The target is a gingipain domain-containing protein from Archaea.

Target sequence: MYTKEEAKKVIEFALSMGGKTATVIIDDSLWPFKTEMTLTKCDPWWDSGGNLRTNPRYNIDWDTRDTTTGTILAMGSFDFNDLEDGAEKLARQINESKAYLFMGGVAVSSPCSTER

Starting minibinder sequence: QSTITARQKKEDGSPSVVEVLLRLARIFFGADVEPTRLSDVVAVVRAGGYRIVARQYDDDDDVTYRFVLTPLN

Computed backbone of the complex, before any changes:
């Protein structure tokens, strides 16, 4: 999930599952982290003033975990209404979290170095 | 090799693994596969440079679909 186009495809795939909530996991064997993305279709709601609110339409919760320990290394959540905005937010947040983890963060080396 | 996994609650729906595969091919590989044969889906994915293996896993609450994409070369 490194480009807006790829993030858009992942969101479209989650929506195609047809449920209120769907989880999609994209995994690459060369990357020691696993990113899980959960899309929820939000219901309309009544605010305290009695107004019907139809925003946000969607929510995404995501996390990135160490594949060996299961420890959450990064996570985020955001709301969106249209696919282009959601794809941009998802791609940006995932890319920023990976850059942090790679460059100076927790994951300087694989936790499973003894297996590799 | 890449893996795409999708999971949702069974109460929300449990489409067949073939239905999910068709959607995956349309979305990720640009195929117009509805209504199409499974062999056509495999051919589109192969033309994209991959072999695909699809599995379905069920537990008490969730249905999970796992797709393993292996580069052809």
């Amino acid at each position: 999930m490194y480009t807006k186009e790829e993030a858009k495809k992942v969101i479209e795939f989650a929506l195609s599952m047809g449920g209120k909530t769907a989880t999609v996991i994209i995994d690459d064997s060369l990357w020691p982290f696993k990113t899980e993305m959960t899309l929820t279709k939000c219901d309309p709601w009544w605010d305290s003033g009695g107004n019907l609110r139809t925003n946000p339409r969607y929510n995404i919760d995501w996390d990135t975990r160490d594949t060996t320990t299961g420890t959450i290394l990064a996570m985020g959540s955001f709301d969106f209404n249209d696919l282009e905005d959601g794809a941009e937010k998802l791609a940006r947040q995932i890319n920023e979290s990976k850059a942090y983890l790679f460059m100076g963060g927790v994951a300087v080396s694989s936790p499973c170095s003894t297996e590799r | 090799q890449s893996t795409i996994t999708a999971r949702q609650k069974k109460e929300d729906g449990s489409p067949s693994v073939v239905e999910v595969l068709l959607r995956l091919a349309r979305i990720f590989f640009g195929a117009d596969v509805e209504p199409t044969r499974l062999s056509d889906v495999v051919a589109v994915v192969r033309a994209g440079g991959y072999r695909i293996v699809a599995r379905q896993y069920d537990d008490d609450d969730d249905v999970t679909y796992r797709f393993v994409l292996t580069p052809l070369n």

All structures and binding effects described here are computational predictions, not experimental measurements.

The first candidate swaps binder Thr3 to Ile and Gln8 to Ile, both in the first strand, and the modelled interface improves. Position 3 keeps its backbone hydrogen bond with target Asp27. Gln8 hydrogen-bonds to the backbone of target Met17 and Gly19; Ile8 gives up those bonds but stays against Met17 and also reaches target Ala22. Added nonpolar contact may explain the gain, although the swaps are not tested separately. This candidate becomes the parent sequence, the design that further swaps are made on and compared with.

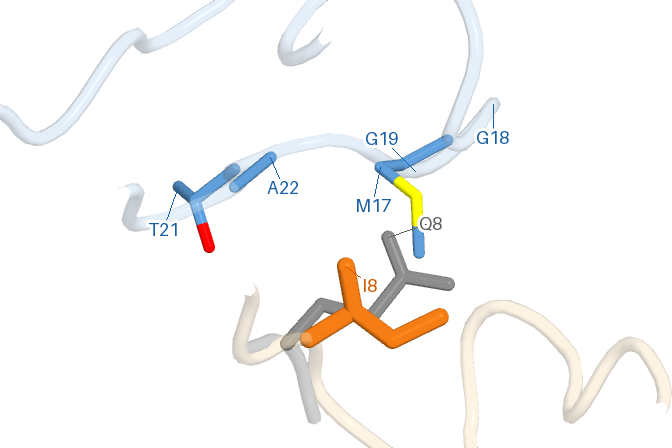
Gln8 to Ile near target Met17, Gly19 and Ala22, with the old side chain gray, the new one orange and target residues blue. Throughout, dashed lines are the polar contacts of just the one model drawn; the text follows the consensus of the predictions, so the two can differ.

Swapping Ile27 to Arg in the binder's first helix is predicted to diminish binding sharply. Ile27 lies against Lys9, Glu12 and Phe13 of a target helix, whereas the arginine variant cannot be placed reliably on the target. A long, charged side chain probably suits the surface beside Phe13 poorly, even with a glutamate nearby. The parent sequence stays.

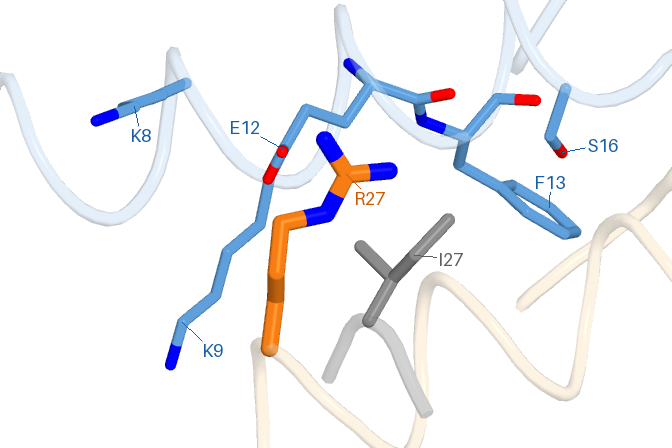
Ile27 to Arg, overlaid on the parent's pose, near target Lys9, Glu12 and Phe13.

With Phe28 to Tyr, in the same binder helix, the predicted effect is strongly negative. Phe28 meets target Lys9, Val10 and Phe13. Tyrosine loses Val10, and hydrogen bonds from binder Gln1 to target Ser29 and from binder Ile3 to target Asp27 also drop out. The added hydroxyl may fit this nonpolar site badly enough to shift the binder, and the swap is discarded.

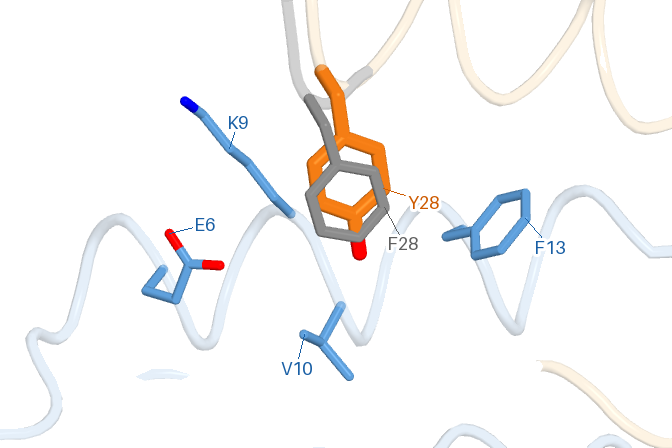
Phe28 to Tyr beside target Glu6, Lys9, Val10 and Phe13.

The next candidate, Arg23 to Val in the binder's first helix, is expected to reduce affinity. Arg23 rests on target Ser16 and hydrogen-bonds to its backbone. Valine touches target Phe13 instead, but its side chain cannot donate a hydrogen bond, and the new contact apparently does not compensate. Arg23 is retained.

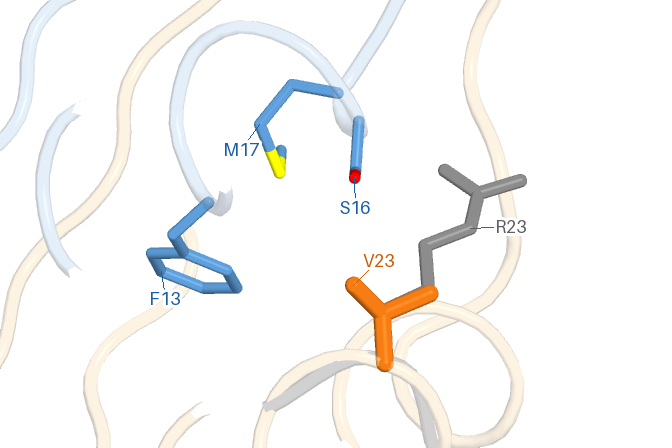
Arg23 to Val with target Phe13, Ser16 and Met17.

When the swap is Arg7 to Asp, in the binder's first strand, the modelled interface deteriorates severely. Arg7 pairs through its backbone with target Thr23, lies against that residue and forms a salt bridge with target Glu36. The aspartate variant has no dependable bound arrangement, plausibly because attraction to Glu36 turns into repulsion. It is not carried forward.

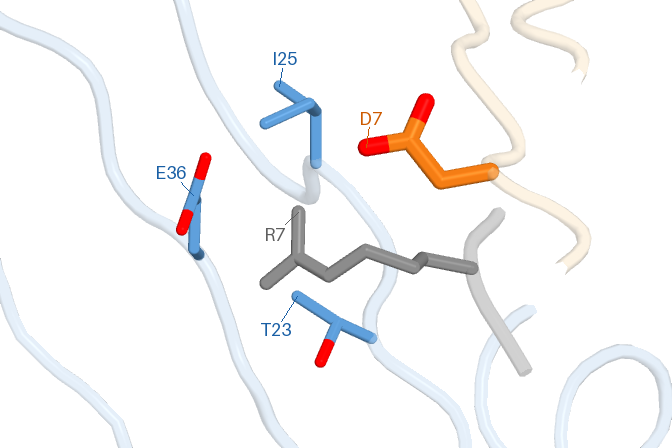
Arg7 to Asp with target Thr23, Ile25 and Glu36.

Combining Ser2 to Arg with Arg7 to Tyr in that strand leaves predicted binding about unchanged. Ser2 only grazes target Asp27, while Arg2 contacts target Ile26 and forms a salt bridge with target Asp28. Tyr7 preserves the contacts with target Thr23 and replaces the Glu36 salt bridge with a hydrogen bond, and binder Ala6 loses target Phe13. Gains and losses may cancel. The parent sequence is kept.

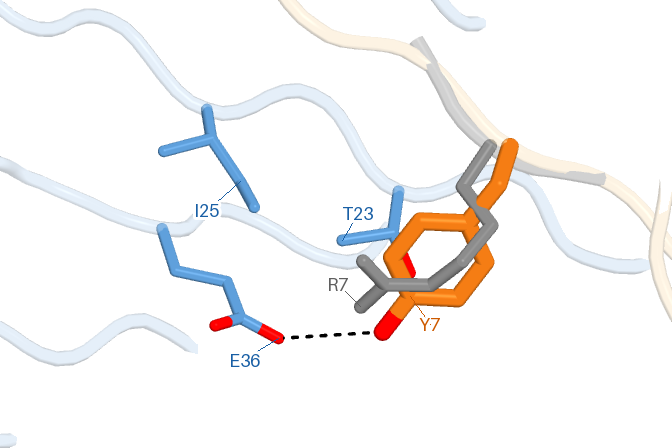
Arg7 to Tyr near target Thr23, Ile25 and Glu36.

On its own, binder Ser2 to Leu is predicted to boost binding. In place of serine's marginal contact with target Asp27, leucine settles against target Asp28. The larger side chain probably covers more surface at this end of the strand, since even an acidic residue offers carbon atoms to lean on. Leu2 joins the parent sequence.

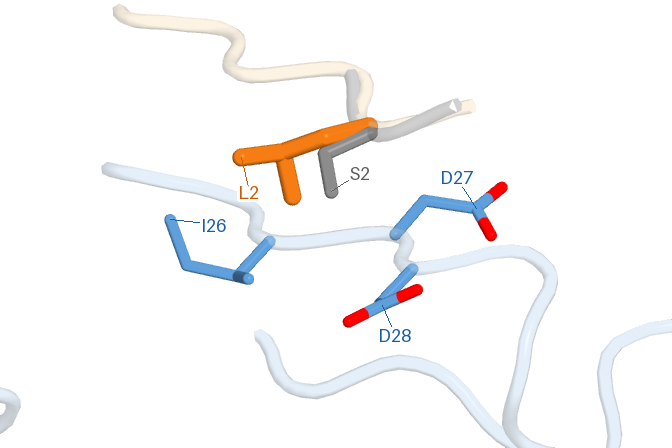
Ser2 to Leu beside target Ile26, Asp27 and Asp28.

The following candidate carries Gln1 to Met at the binder's N-terminus, with Arg51 to Leu and Gln56 to Arg in its fourth strand, and the predicted effect is positive. Met1 makes the same backbone hydrogen bonds with target Ser29 as glutamine, and positions 51 and 56 have no persistent target contact before or after. Elsewhere, binder Phe28 gains a backbone hydrogen bond to target Lys9, and binder Phe67 reaches target Phe13. Binder Ile4 leaves Phe13, and binder Arg23 stops resting on target Ser16 but keeps its hydrogen bond. These mixed shifts do not clearly explain the gain. All three swaps enter the parent sequence.

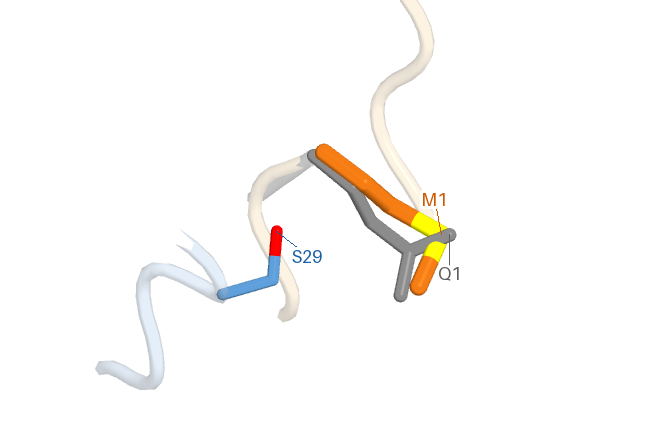
Gln1 to Met next to target Ser29.

Together, binder Met1 to Ala, Ala6 to Tyr and Arg7 to Asn are expected to reduce affinity greatly. Ala1 keeps the bonds with target Ser29. Ala6 sits against target Phe13 and Met17, whereas the bulkier tyrosine meets target Phe13, Ala14 and Val24. Asn7 retains only the backbone pairing with target Thr23. Binder Ile4 also loses target Ile26, and binder Asp12 loses target Gly19 and Lys20. Crowding at position 6 and the missing salt bridge are both plausible causes, and none of the swaps is kept.

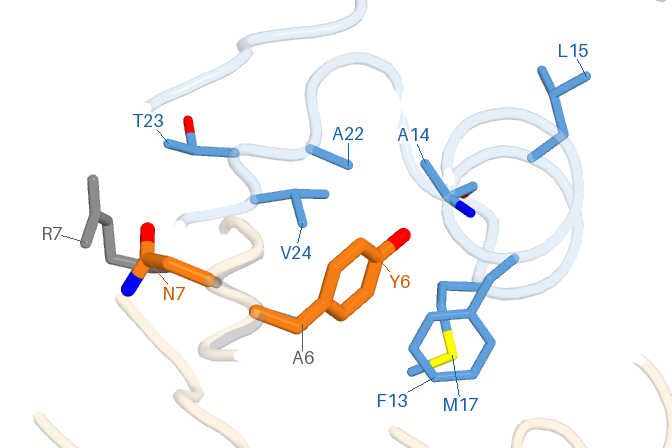
Ala6 to Tyr and Arg7 to Asn among target Phe13, Ala14, Met17, Thr23 and Val24.

After binder Ile3 to Thr and Leu51 to Phe, predicted binding is essentially unchanged. Position 3 bonds to target Asp27 through its backbone with either side chain, and position 51 still makes no lasting target contact. Because restoring threonine appears to cost little, Ile8 is the likelier source of the first candidate's gain. The parent sequence stands.

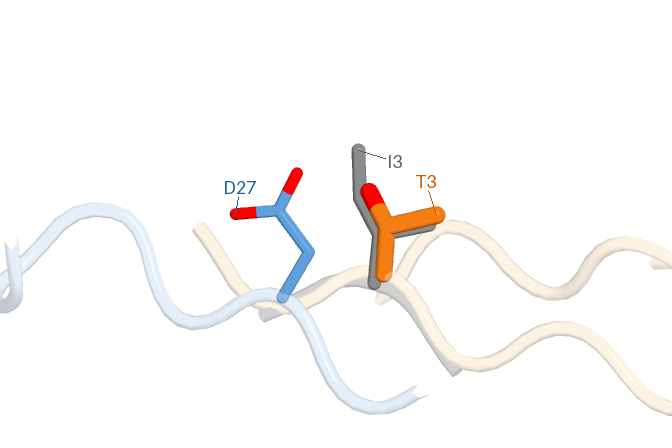
Ile3 to Thr next to target Asp27.

Swapping Phe67 to Trp in the binder's fifth strand makes the modelled interface deteriorate markedly. Tryptophan still touches target Phe13, but binder Ala6 and Val20 both lose their contact with it. The larger ring seems to disturb the close fit of its neighbours, so Phe67 remains.

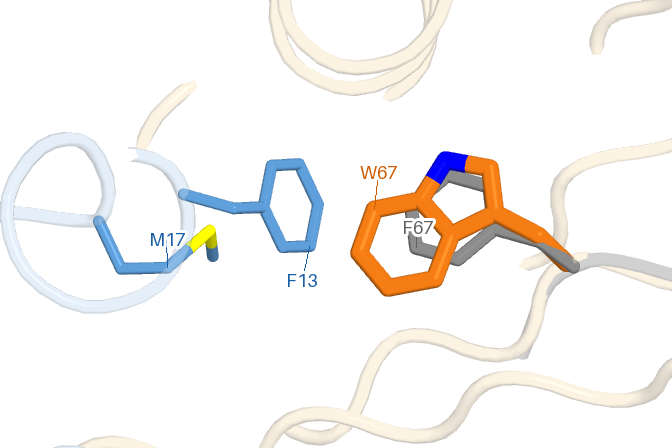
Phe67 to Trp with target Phe13 and Met17.

For binder Ile3 to Val together with Val20 to Leu, the predicted effect is roughly neutral. Val3 maintains the backbone bond with target Asp27. In the first helix, Leu20 contacts target Phe13 and Met17 as valine does, although binder Ala6 loses Phe13. Both positions appear to tolerate a modest aliphatic change, but neither swap is adopted.

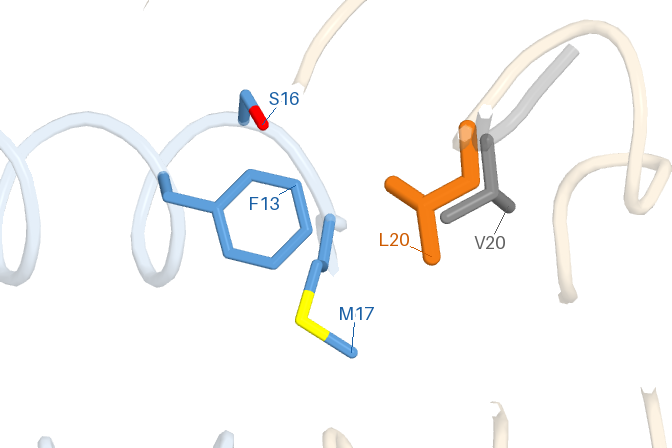
Val20 to Leu near target Phe13, Ser16 and Met17.

A candidate with binder Ala6 to Ser, Arg23 to Ala and Phe28 to His is predicted to diminish binding substantially. Ser6 keeps target Met17, and His28 keeps target Lys9 and Val10, but both lose target Phe13, as does binder Val20. Ala23 only brushes the target. The hydrogen bonds to target Ser16 and Lys9 disappear, and binder Ile4 leaves target Ile26. More polar side chains probably loosen the cluster around Phe13, though no single swap can be blamed. The candidate is set aside.

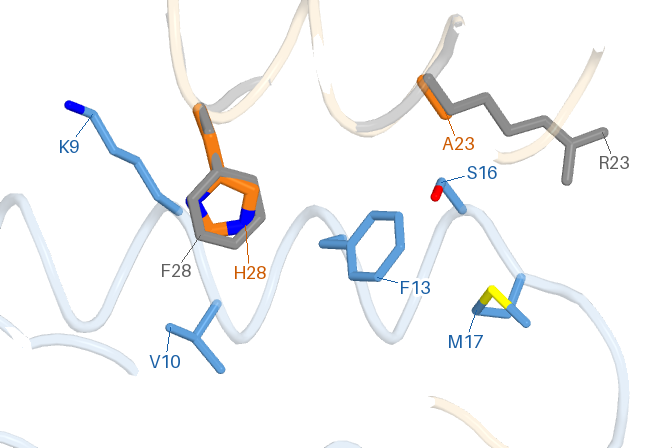
Phe28 to His and Arg23 to Ala with target Lys9, Val10, Phe13 and Ser16.

With binder Thr5 to Met, Arg7 to Leu and Ile27 to Val, predicted binding is reduced. Met5 and Leu7 keep their backbone pairing with target Ile25 and Thr23 but no longer lie against those residues, and the salt bridge to target Glu36 is gone. Binder Ile4 loses target Ile26, while binder Arg23 again rests on target Ser16. Val27 has the same partners as isoleucine, which suggests that the cost lies in the strand. The parent sequence is retained.

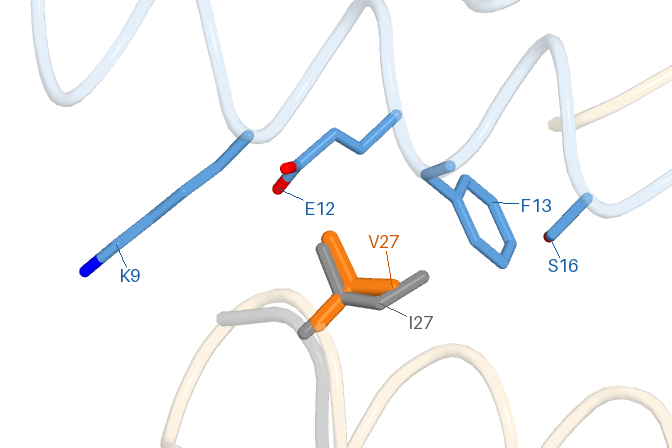
Ile27 to Val beside target Lys9, Glu12, Phe13 and Ser16.

Binder Ile8 to Gly, combined with the loop swaps Asp12 to Glu and Gly48 to Arg, has a strongly negative predicted effect. Where isoleucine covers target Met17 and Ala22, glycine scarcely reaches target Met17 and Thr21. Glu12 lacks aspartate's contact with target Gly19 and its hydrogen bond to the backbone of target Lys20, and position 48 has no steady partner in either form. Binder Val20 loses Met17, although binder Ile4 gains target Phe13. Uncovering Met17 and releasing the loop may both contribute, and the swaps are dropped.

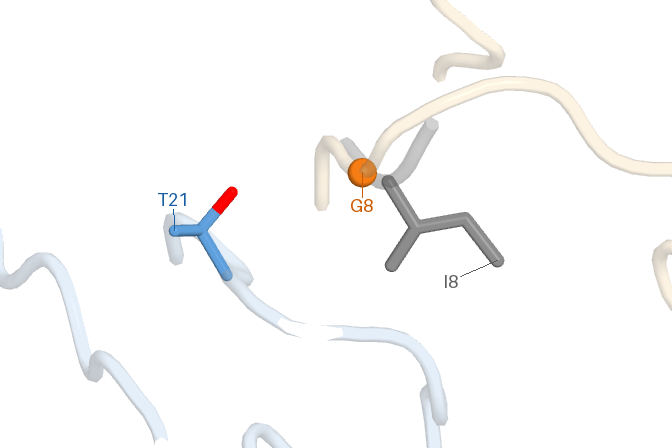
Ile8 to Gly near target Thr21, with the parent binder overlaid on the candidate's pose.

Swapping binder Leu2 to Tyr, Val20 to Ala and Arg23 to Tyr is expected to reduce affinity. Tyr2 keeps target Asp28, adds target Gly105 and Val106, and hydrogen-bonds to the Gly105 backbone. Binder Met1 and Pro15 also gain contact with target Ser29 and Met17, respectively. However, Ala20 loses target Phe13, and Tyr23 lies on target Phe13 and Ser16 without arginine's hydrogen bond. Binder Ile4, Ala6 and Phe28 lose their close fit with target Ile26, Phe13 and Lys9, respectively. New peripheral contacts apparently do not offset a looser core, and the parent sequence stays.

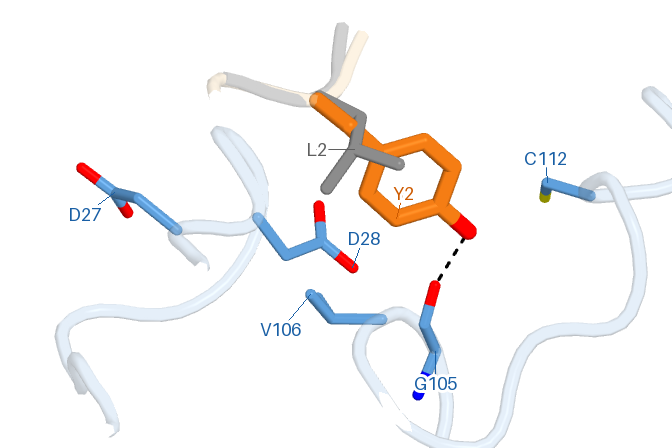
Leu2 to Tyr near target Asp28, Gly105 and Val106, with the parent binder overlaid on the candidate's pose.

The best design overall carries Gln1 to Met, Ser2 to Leu, Thr3 to Ile, Gln8 to Ile, Arg51 to Leu and Gln56 to Arg. Its predicted binding is greatly improved over the starting design, and its interface is modelled with confidence.

Final sequence: MLIITARIKKEDGSPSVVEVLLRLARIFFGADVEPTRLSDVVAVVRAGGYLIVARRYDDDDDVTYRFVLTPLN

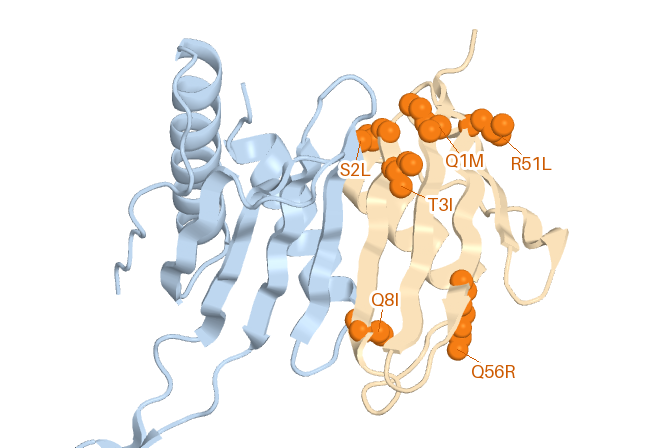
The whole final complex, with the target pale blue, the binder pale orange and side chains that differ from the start shown as orange spheres.

For this target, the predictions favor a binder that pairs one strand with the target's backbone and surrounds target Phe13 and Met17 with closely fitting nonpolar side chains. Binder positions 1, 3, 5 and 7 supply the pairing, with target Ser29, Asp27, Ile25 and Thr23. Position 3 accepts Ile, Thr or Val, while Thr5 adds side-chain contact with Ile25. Position 7 is best served by a residue that can bond with target Glu36, such as arginine or possibly tyrosine. Leucine is favored at position 2, and isoleucine appears to suit position 8.

Against the target helix, the predictions favor a small Ala6, aliphatic Val20, Leu24 and Ile27, and aromatic Phe28, Tyr65 and Phe67 on the binder, although Leu24 and Tyr65 are never varied. Binder Arg23 and Asp12 add hydrogen bonds to the target backbone at the rim. Single swaps argue against aspartate at position 7, valine at 23, arginine at 27, tyrosine at 28 and tryptophan at 67. Combined swaps suggest, less directly, avoiding bulky or polar residues at position 6, shortened side chains at 8 and 20, and extra edge contacts gained at the expense of the fit around target Phe13 and Met17.